Substitutions in a nanobody against a bacterial nucleotidyltransferase domain protein

Target, a bacterial polymerase beta nucleotidyltransferase domain-containing protein: MAQRPRALHLEAARQRLEEREQTVLNRNAKLQQQANEEANAMVALIARNYNPRRIYQWGSLLRPGAFKPYSDIDIAIEGVTDAERFFGLLGEVQTLSRFPLDIVQLEKIAPEYADDIRRHGKIVYERE

Starting binder, a nanobody (VHH) of 118 residues: QVQLVESGGGLVQAGGSLRLSCAASGSTSGLSQYGWYRQAPGKERELVAAIFAGYEQTYYADSVKGRFTISRDNAKNTVYLQMNSLKPEDTAVYYCAALNLPTGKSYWGQGTQVTVSS

Modelled complex:
């Protein structure tokens, strides 16, 4: 027990670290809730105004606790291939989010990447 | 009324670089975003890059990520496309476009030819 004073000092340092970690976890959870609300608004806007065939989400927003301040909102769109309409779509969704956006046309990206999104992404909108 | 004038196109060897410029004039204060399109013979027009007013966010087509950079000089009302590591498949007419998002009105330049030889 020769290290009791040192152990108490280390415990205080550990507690301060744990408090900082909890503050970060709480902030990230609030950011993820906000990002989910913004992503839902984007999906609704795209579905309403651009008649997509499908919309997918992927990435950290799908995993509880994985979304960080530097994380993207990741959206893939199938069925909006016209360049001018896509340009307009990008502009509209940018107004809905303060997070970085990664928005792709599934028809215009590398086939392996598109296949990965189709297999592992979550369908959040599908045209009937 | 908005006018867009592109410059900086030309002939370049594969692996080379070009910088395109798009000067905007007229009633530019309402413009919310700028983009560069390209169209090669026999192909559909493609959105290559875009820059948005708010957070200065950008978009790049997958085929140009890491090679092309879009930027904006608001004092000059000018948008740039820096094109590095050019490939023959980058050969196209490049068009500047601008959009007033609230009104939906778009404006287009006349285009500038970029030719990349192998």
């Amino acid at each position: 027990m020769a290290q009791r004073p040192r152990a108490l000092h280390l415990e205080a340092a550990r507690q301060r670290l744990e408090e900082r970690e909890q503050t970060v976890l709480n902030r990230n959870a609030k950011l993820q809730q906000q990002a989910n609300e913004e992503a839902n608004a984007m999906v609704a806007l795209i579905a309403r105004n651009y008649n997509p065939r499908r919309i997918y989400q992927w990435g950290s927003l799908l995993r509880p606790g994985a979304f960080k301040p530097y994380s993207d909102i990741d959206i893939a769109i199938e069925g909006v291939t016209d360049a001018e309409r896509f340009f307009g779509l990008l502009g509209e969704v940018q107004t809905l989010s303060r997070f970085p956006l990664d928005i792709v046309q599934l028809e215009k990206i590398a086939p392996e990447y598109a296949d990965d999104i189709r297999r592992h992404g979550k369908i959040v909108y599908e045209r009937e | 009324q908005v006018q867009l004038v592109e410059s900086g196109g030309g002939l370049v060897q594969a692996g080379g670089s070009l910088r395109l410029s798009c000067a905007a004039s007229g009633s530019t204060s309402g413009l919310s975003q700028y983009g560069w399109y390209r169209q090669a013979p026999g192909k559909e027009r493609e959105l290559v890059a875009a820059i948005f007013a708010g957070y200065e966010q950008t978009y790049y087509a997958d085929s140009v990520k890491g090679r092309f950079t879009i930027s904006r000089d608001n004092a000059k009302n000018t948008v740039y496309l820096q094109m590095n590591s050019l490939k023959p498949e980058d050969t196209a007419v490049y068009y500047c476009a601008a959009l007033n998002l609230p009104t939906g009105k778009s404006y287009w330049g006349q285009g500038t030819q970029v030719t990349v030889s192998s």

All structures and binding changes described here were predicted by computation, and none was observed experimentally. Residues are numbered sequentially along each chain, not by an antibody scheme.

The site centred on a helical stretch of the target from A83 to Q94 and extended onto the following loops and strand. In the starting design, binder Q33, Y37, L47 and A50 surrounded target F87. Binder F52 lay across target L90, G91 and Q94, and binder Y59 covered target F86 and L90. Binder R45 formed a salt bridge with target E84, while binder Y55 and Q57 reached the target loop at R98 and F99. This design was the first reference, and each round was built on and compared with the best design so far.

Round 1. Our model estimated that K105E, in CDR3, boosted binding. Neither the lysine nor the glutamate kept a steady contact with the target, so direct contacts did not explain the gain. Reversing the charge may have acted through longer-range electrostatics or the shape of the loop. K105E was carried forward in the new reference.

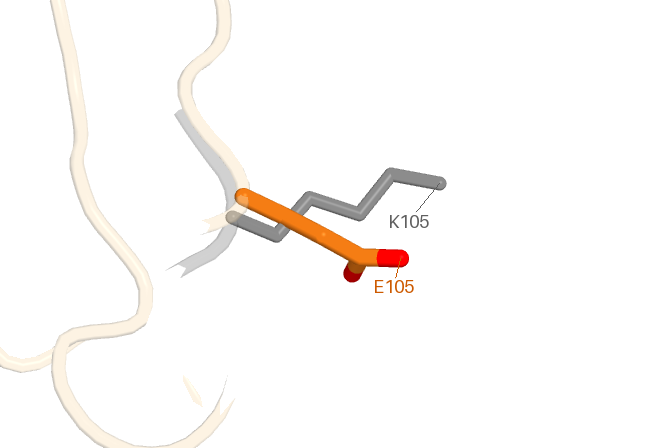
Close-up of K105E, with the old side chain gray and the new one orange; target residues, blue in other close-ups, are too distant to be drawn. Throughout, dashed lines are the polar contacts of just the one model drawn; the text goes by what most predictions agree on, which may be fewer bonds.

Round 2. The Y59H variant, altered in CDR2, was predicted to bind the target far worse. Histidine lay against target F86 and L90 just as tyrosine had, and binder Y37 gained a hydrogen bond to the backbone of target A83. The smaller, more polar ring was probably a poorer cover for these two hydrophobic side chains.

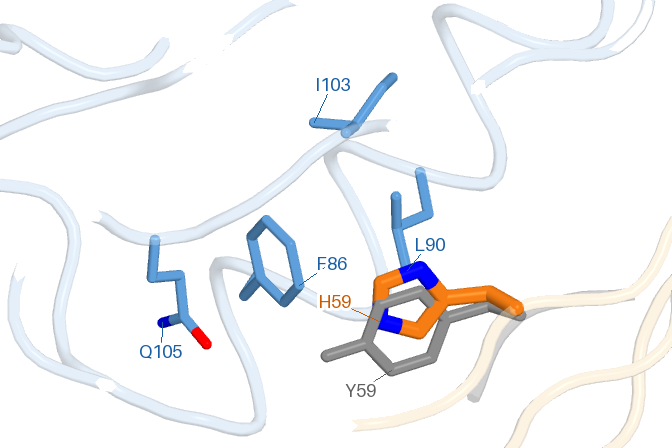
Y59H beside target F86, L90, I103 and Q105.

Round 3. The F52L substitution in CDR2 sharply reduced predicted affinity. Phenylalanine had rested on target L90, G91 and Q94, whereas the leucine variant could not be placed reliably on the target. A glycine leaves a shallow hollow on a helix, and a flat ring may fill the one at G91 better than a branched side chain does.

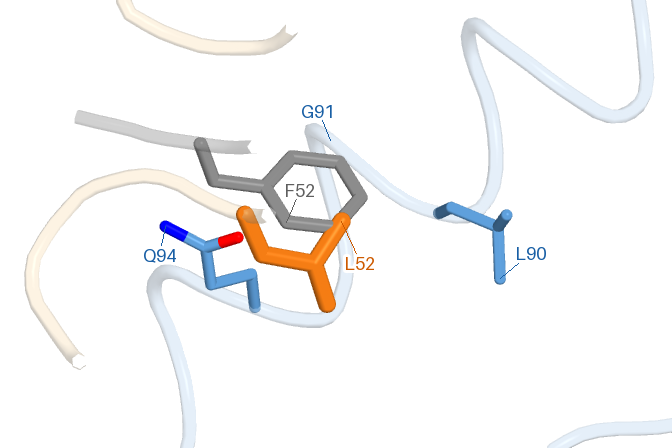
F52L with target L90, G91 and Q94.

Round 4. By the model's estimate, S106E in CDR3 greatly diminished binding. Serine had only grazed target E84. Glutamate made no lasting contact, and the binder shifted on the target. Repulsion between the new carboxylate and target E84 was a plausible cause.

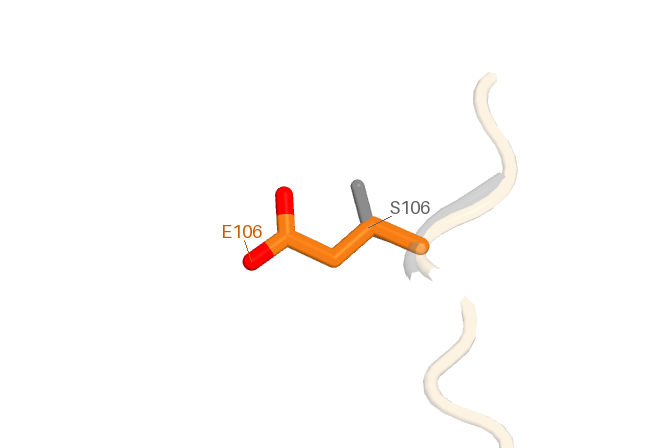
S106E, with the old binder laid onto the new pose and no target residue near enough to draw.

Round 5. For the F52N variant, the prediction was much weaker binding. With asparagine in place of the ring that had covered target L90, G91 and Q94, no dependable binding arrangement emerged. A short polar amide probably offered too little nonpolar surface for this part of the helix.

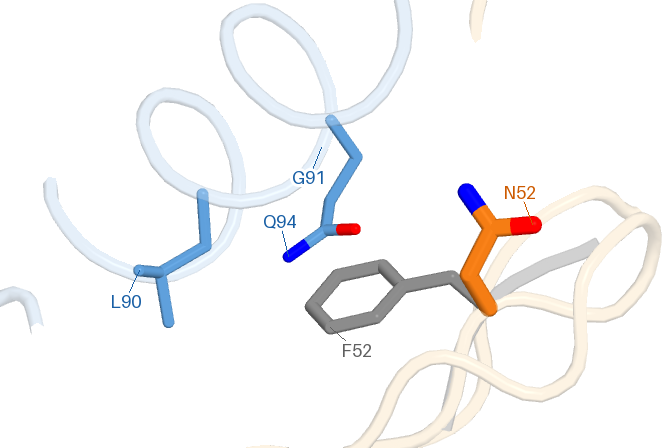
F52N laid onto the earlier design's pose, near target L90, G91 and Q94.

Round 6. The paired CDR2 substitutions F52Y and Y59K strongly reduced computed affinity. The original rings had together covered target F86, L90, G91 and Q94, but the variant's position was uncertain. An added hydroxyl at binder position 52 and a charge at 59 could each be costly against a hydrophobic surface, and their effects could not be separated.

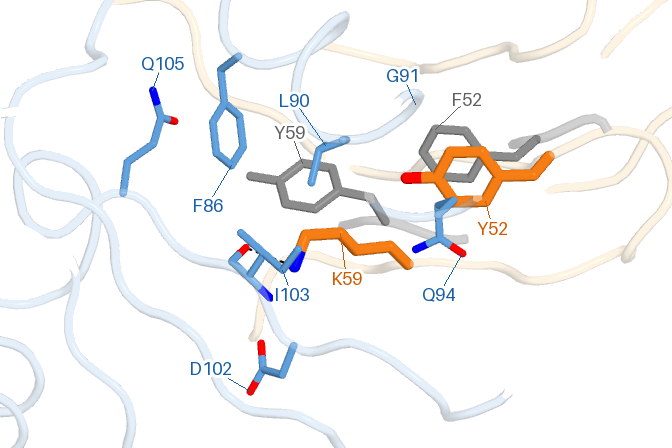
F52Y and Y59K among target residues including F86, L90, G91 and Q94.

Round 7. Our model estimated that F52T weakened binding severely. Once again, removing the phenylalanine from target L90, G91 and Q94 left no trustworthy structure of the complex. Threonine is short and branches close to the backbone, so it presumably could not span the same patch.

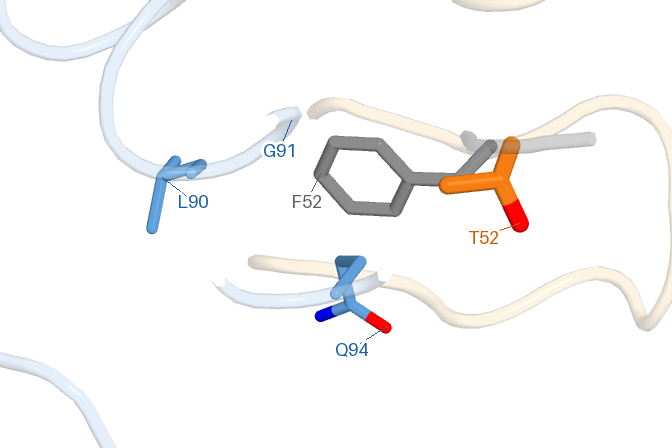
F52T laid onto the earlier design's pose, with target L90, G91 and Q94.

Round 8. The variant combining F52L and Y59F was predicted to bind worse. Binder L52 kept target Q94 but lost L90 and G91, while binder F59 stayed on target F86 and L90. Binder Q57 left target Q94 for target P100 and L101, hydrogen bonding to the latter's backbone. Binder Y37 lost its packing against target A83, as did binder L101 against target E92. The setback was milder than with F52L alone, suggesting that Y59F partly compensated, although it was never tested with F52 intact.

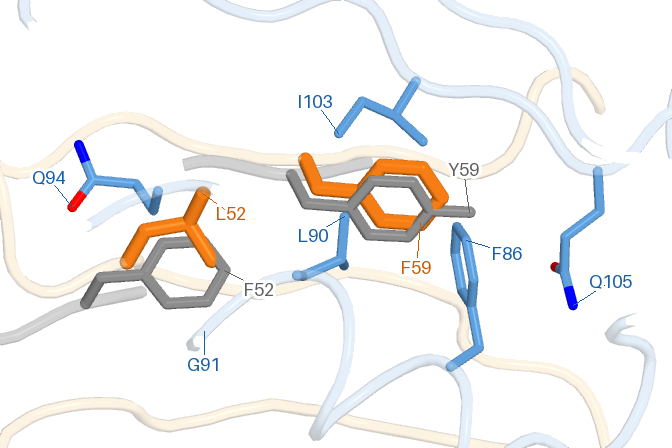
F52L and Y59F facing target F86, L90, G91, Q94, I103 and Q105.

Round 9. Together, Y34F in CDR1 and Q57N in CDR2 greatly reduced modelled affinity. Binder residue 34 only brushed target F87 with or without its hydroxyl. Binder N57 kept the glutamine's contact with target Q94 and added a hydrogen bond to it, and binder Y37 gained one to the backbone of target A83. These contacts did not account for the loss, and neither substitution could be singled out.

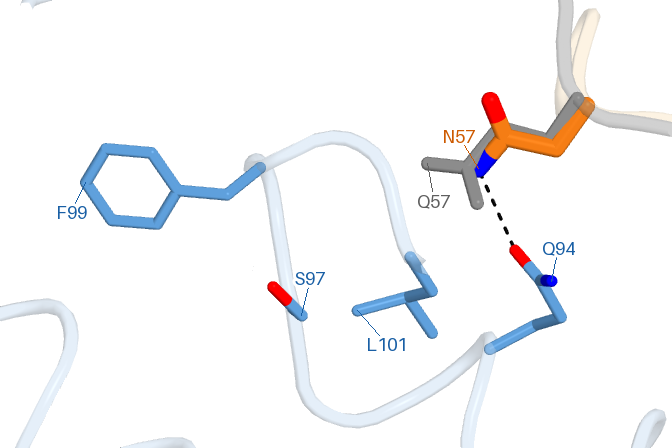
Q57N with target Q94, S97, F99 and L101.

Round 10. The model indicated that L99F, in the binder's CDR3, greatly diminished binding. Leucine had sat at the very edge of contact with target F87 and G88, and the phenylalanine variant had no well-defined placement. The larger, rigid ring may have crowded the space around target F87.

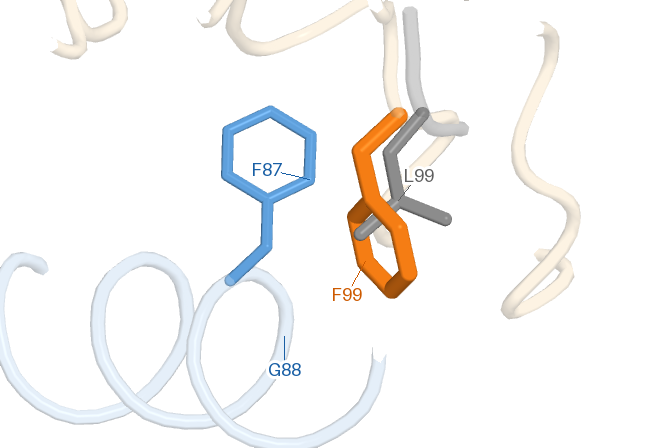
Binder L99F next to target F87 and G88.

Round 11. The Q57Y variant was expected to bind the target worse. Tyrosine leaned on target Q94, as glutamine had. Elsewhere, binder Y37 gained a hydrogen bond to the backbone of target A83, and binder R45 formed a salt bridge with target E84 that the reference lacked. The ring found no new partner of its own, but the contacts gave no clear reason for the decline.

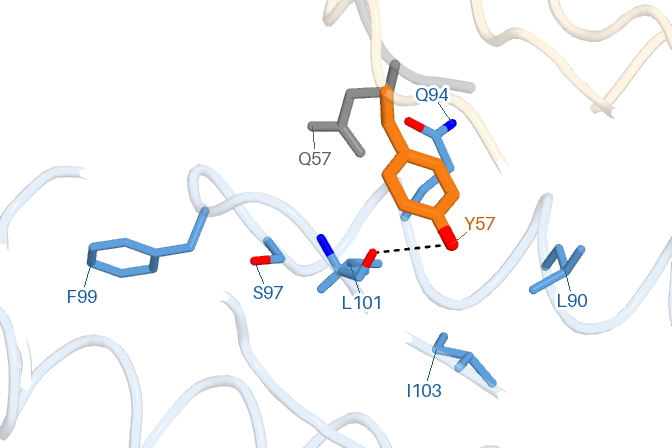
Q57Y near target L90, Q94, S97, F99, L101 and I103.

Round 12. The A97I substitution, at the base of CDR3, lowered predicted affinity. Isoleucine turned alanine's marginal contact with target F87 into direct packing, and binder E44 gained a salt bridge with target K108. The added contacts left the result unexplained, though the extra bulk may have strained the pocket around target F87.

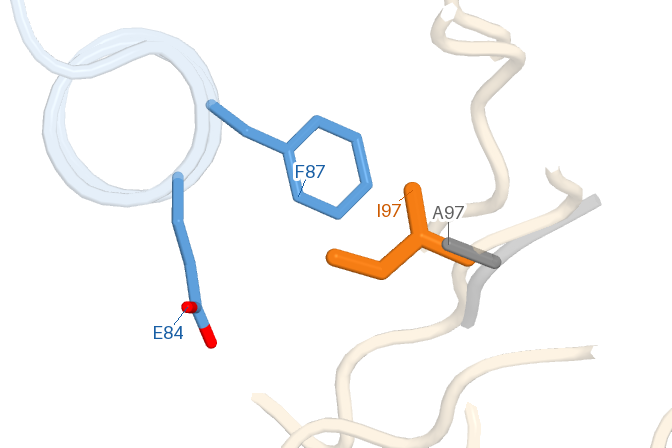
A97I with target E84 and F87.

Round 13. Our model estimated that F52N with A53V, both in CDR2, caused a large drop in binding. Binder F52 had covered target L90, G91 and Q94, while binder A53 had no regular partner. The variant could not be positioned with confidence. F52N alone had behaved the same way, so valine evidently did not rescue it.

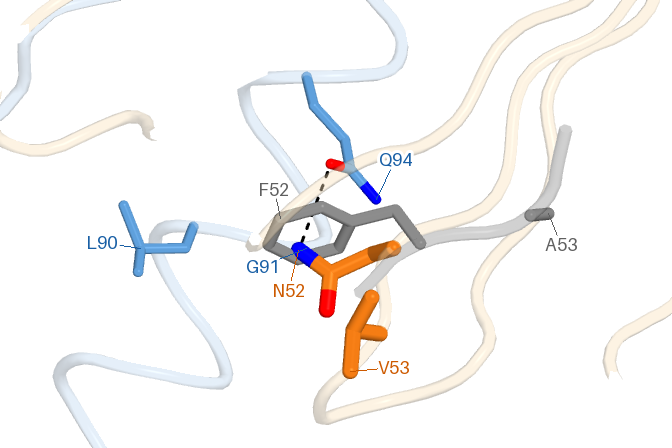
F52N and A53V near target L90, G91 and Q94.

Round 14. The variant with L101F in the binder's CDR3 was computed to bind worse. Phenylalanine retained leucine's contacts with target G91 and E92 and also reached target T95. The more flexible leucine may have fitted this partly polar stretch better. The reference still carried only K105E.

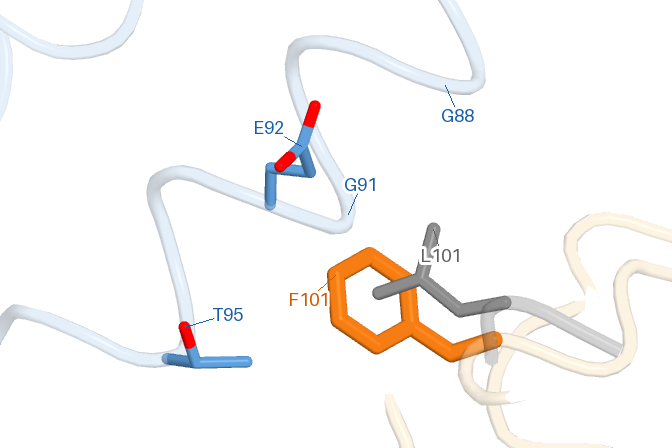
Binder L101F against target G88, G91, E92 and T95.

Round 15. The CDR2 substitutions Y55W and E56D together enhanced predicted affinity. Neither position held a persistent target contact in the reference or in the variant. Binder R45 regained its salt bridge with target E84, while binder Q57 drew away from target Q94. An indirect effect on the loop's conformation was possible, but neither substitution could be credited alone. Both were carried into the new reference.

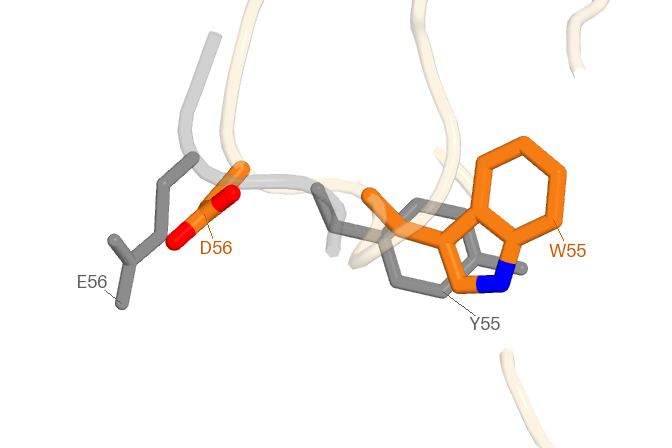
Y55W and E56D, with no target residue close enough to be drawn.

Round 16. The model estimated that Q57R strengthened binding. Glutamine had been making only glancing contact with target Q94. Arginine hydrogen bonded to the backbones of target Q94, S97 and F99 and to the Q94 side chain, and it lay against target R98 and L101. Binder L99 also settled onto target F87. Arginine's length and multiple donors probably suited the backbone carbonyls where the helix gives way to a loop, outweighing the nearby positive charge of target R98. Q57R joined the reference.

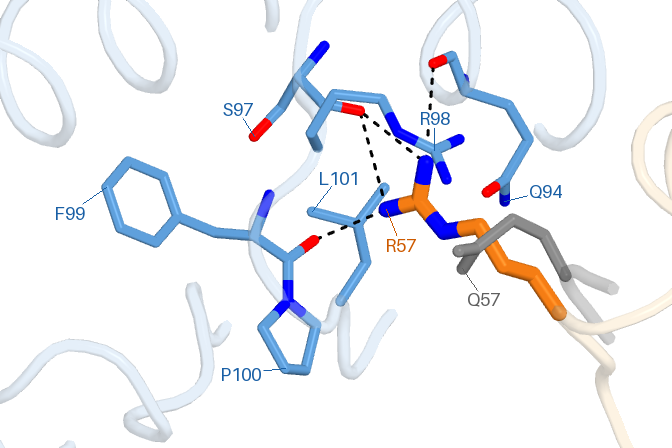
Q57R with target Q94, S97, R98, F99, P100 and L101.

Round 17. The variant carrying Y34L in CDR1 and F52W in CDR2 was predicted to bind far worse. Binder residue 34 stayed at the fringe of target F87, and binder W52 kept target G91 and Q94 but lost L90. Binder R57 traded its hydrogen bond to the target Q94 side chain for packing. Binder Q33 gained a hydrogen bond to the backbone of target G91, and binder W55 met target R98. The larger indole may have fitted the helix poorly, but the loss of binder Y34 could also have been responsible.

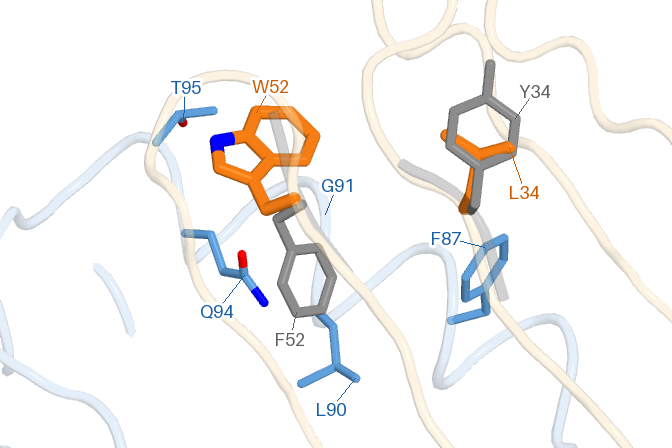
Y34L and F52W with target F87, L90, G91, Q94 and T95.

The best design overall came from round 16. It carried K105E, Y55W, E56D and Q57R, and was predicted to bind far better than the starting nanobody.

Final design: QVQLVESGGGLVQAGGSLRLSCAASGSTSGLSQYGWYRQAPGKERELVAAIFAGWDRTYYADSVKGRFTISRDNAKNTVYLQMNSLKPEDTAVYYCAALNLPTGESYWGQGTQVTVSS

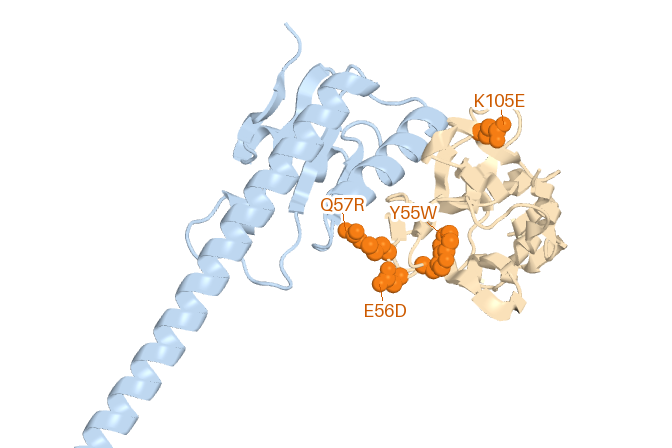
The whole final complex, with the target pale blue, the binder pale orange and the side chains that differ from the start as orange spheres.

Against this target, the predictions favored a close hydrophobic fit along the helix. Binder Q33, Y37, L47, A50 and L99 enclosed target F87, with Q33 also bonding to its backbone. Phenylalanine was preferred at binder position 52, over target L90, G91 and Q94, and every variant that replaced it fared worse. Binder position 59 appeared to need a largely nonpolar aromatic ring, such as tyrosine's, over target F86 and L90.

Around that core, the favored design placed polar partners: binder R57 at the backbone of target Q94, S97 and F99, binder R45 opposite target E84, and binder D62 at target I109 and A110. Binder E105 and the W55 and D56 pair were favored without steady contacts of their own. The predictions argued against the bulkier side chains tried at binder positions 97, 99 and 101, tyrosine at 57, and glutamate at 106, near target E84. They also suggested caution in replacing binder Y34, although it was only ever changed alongside another residue.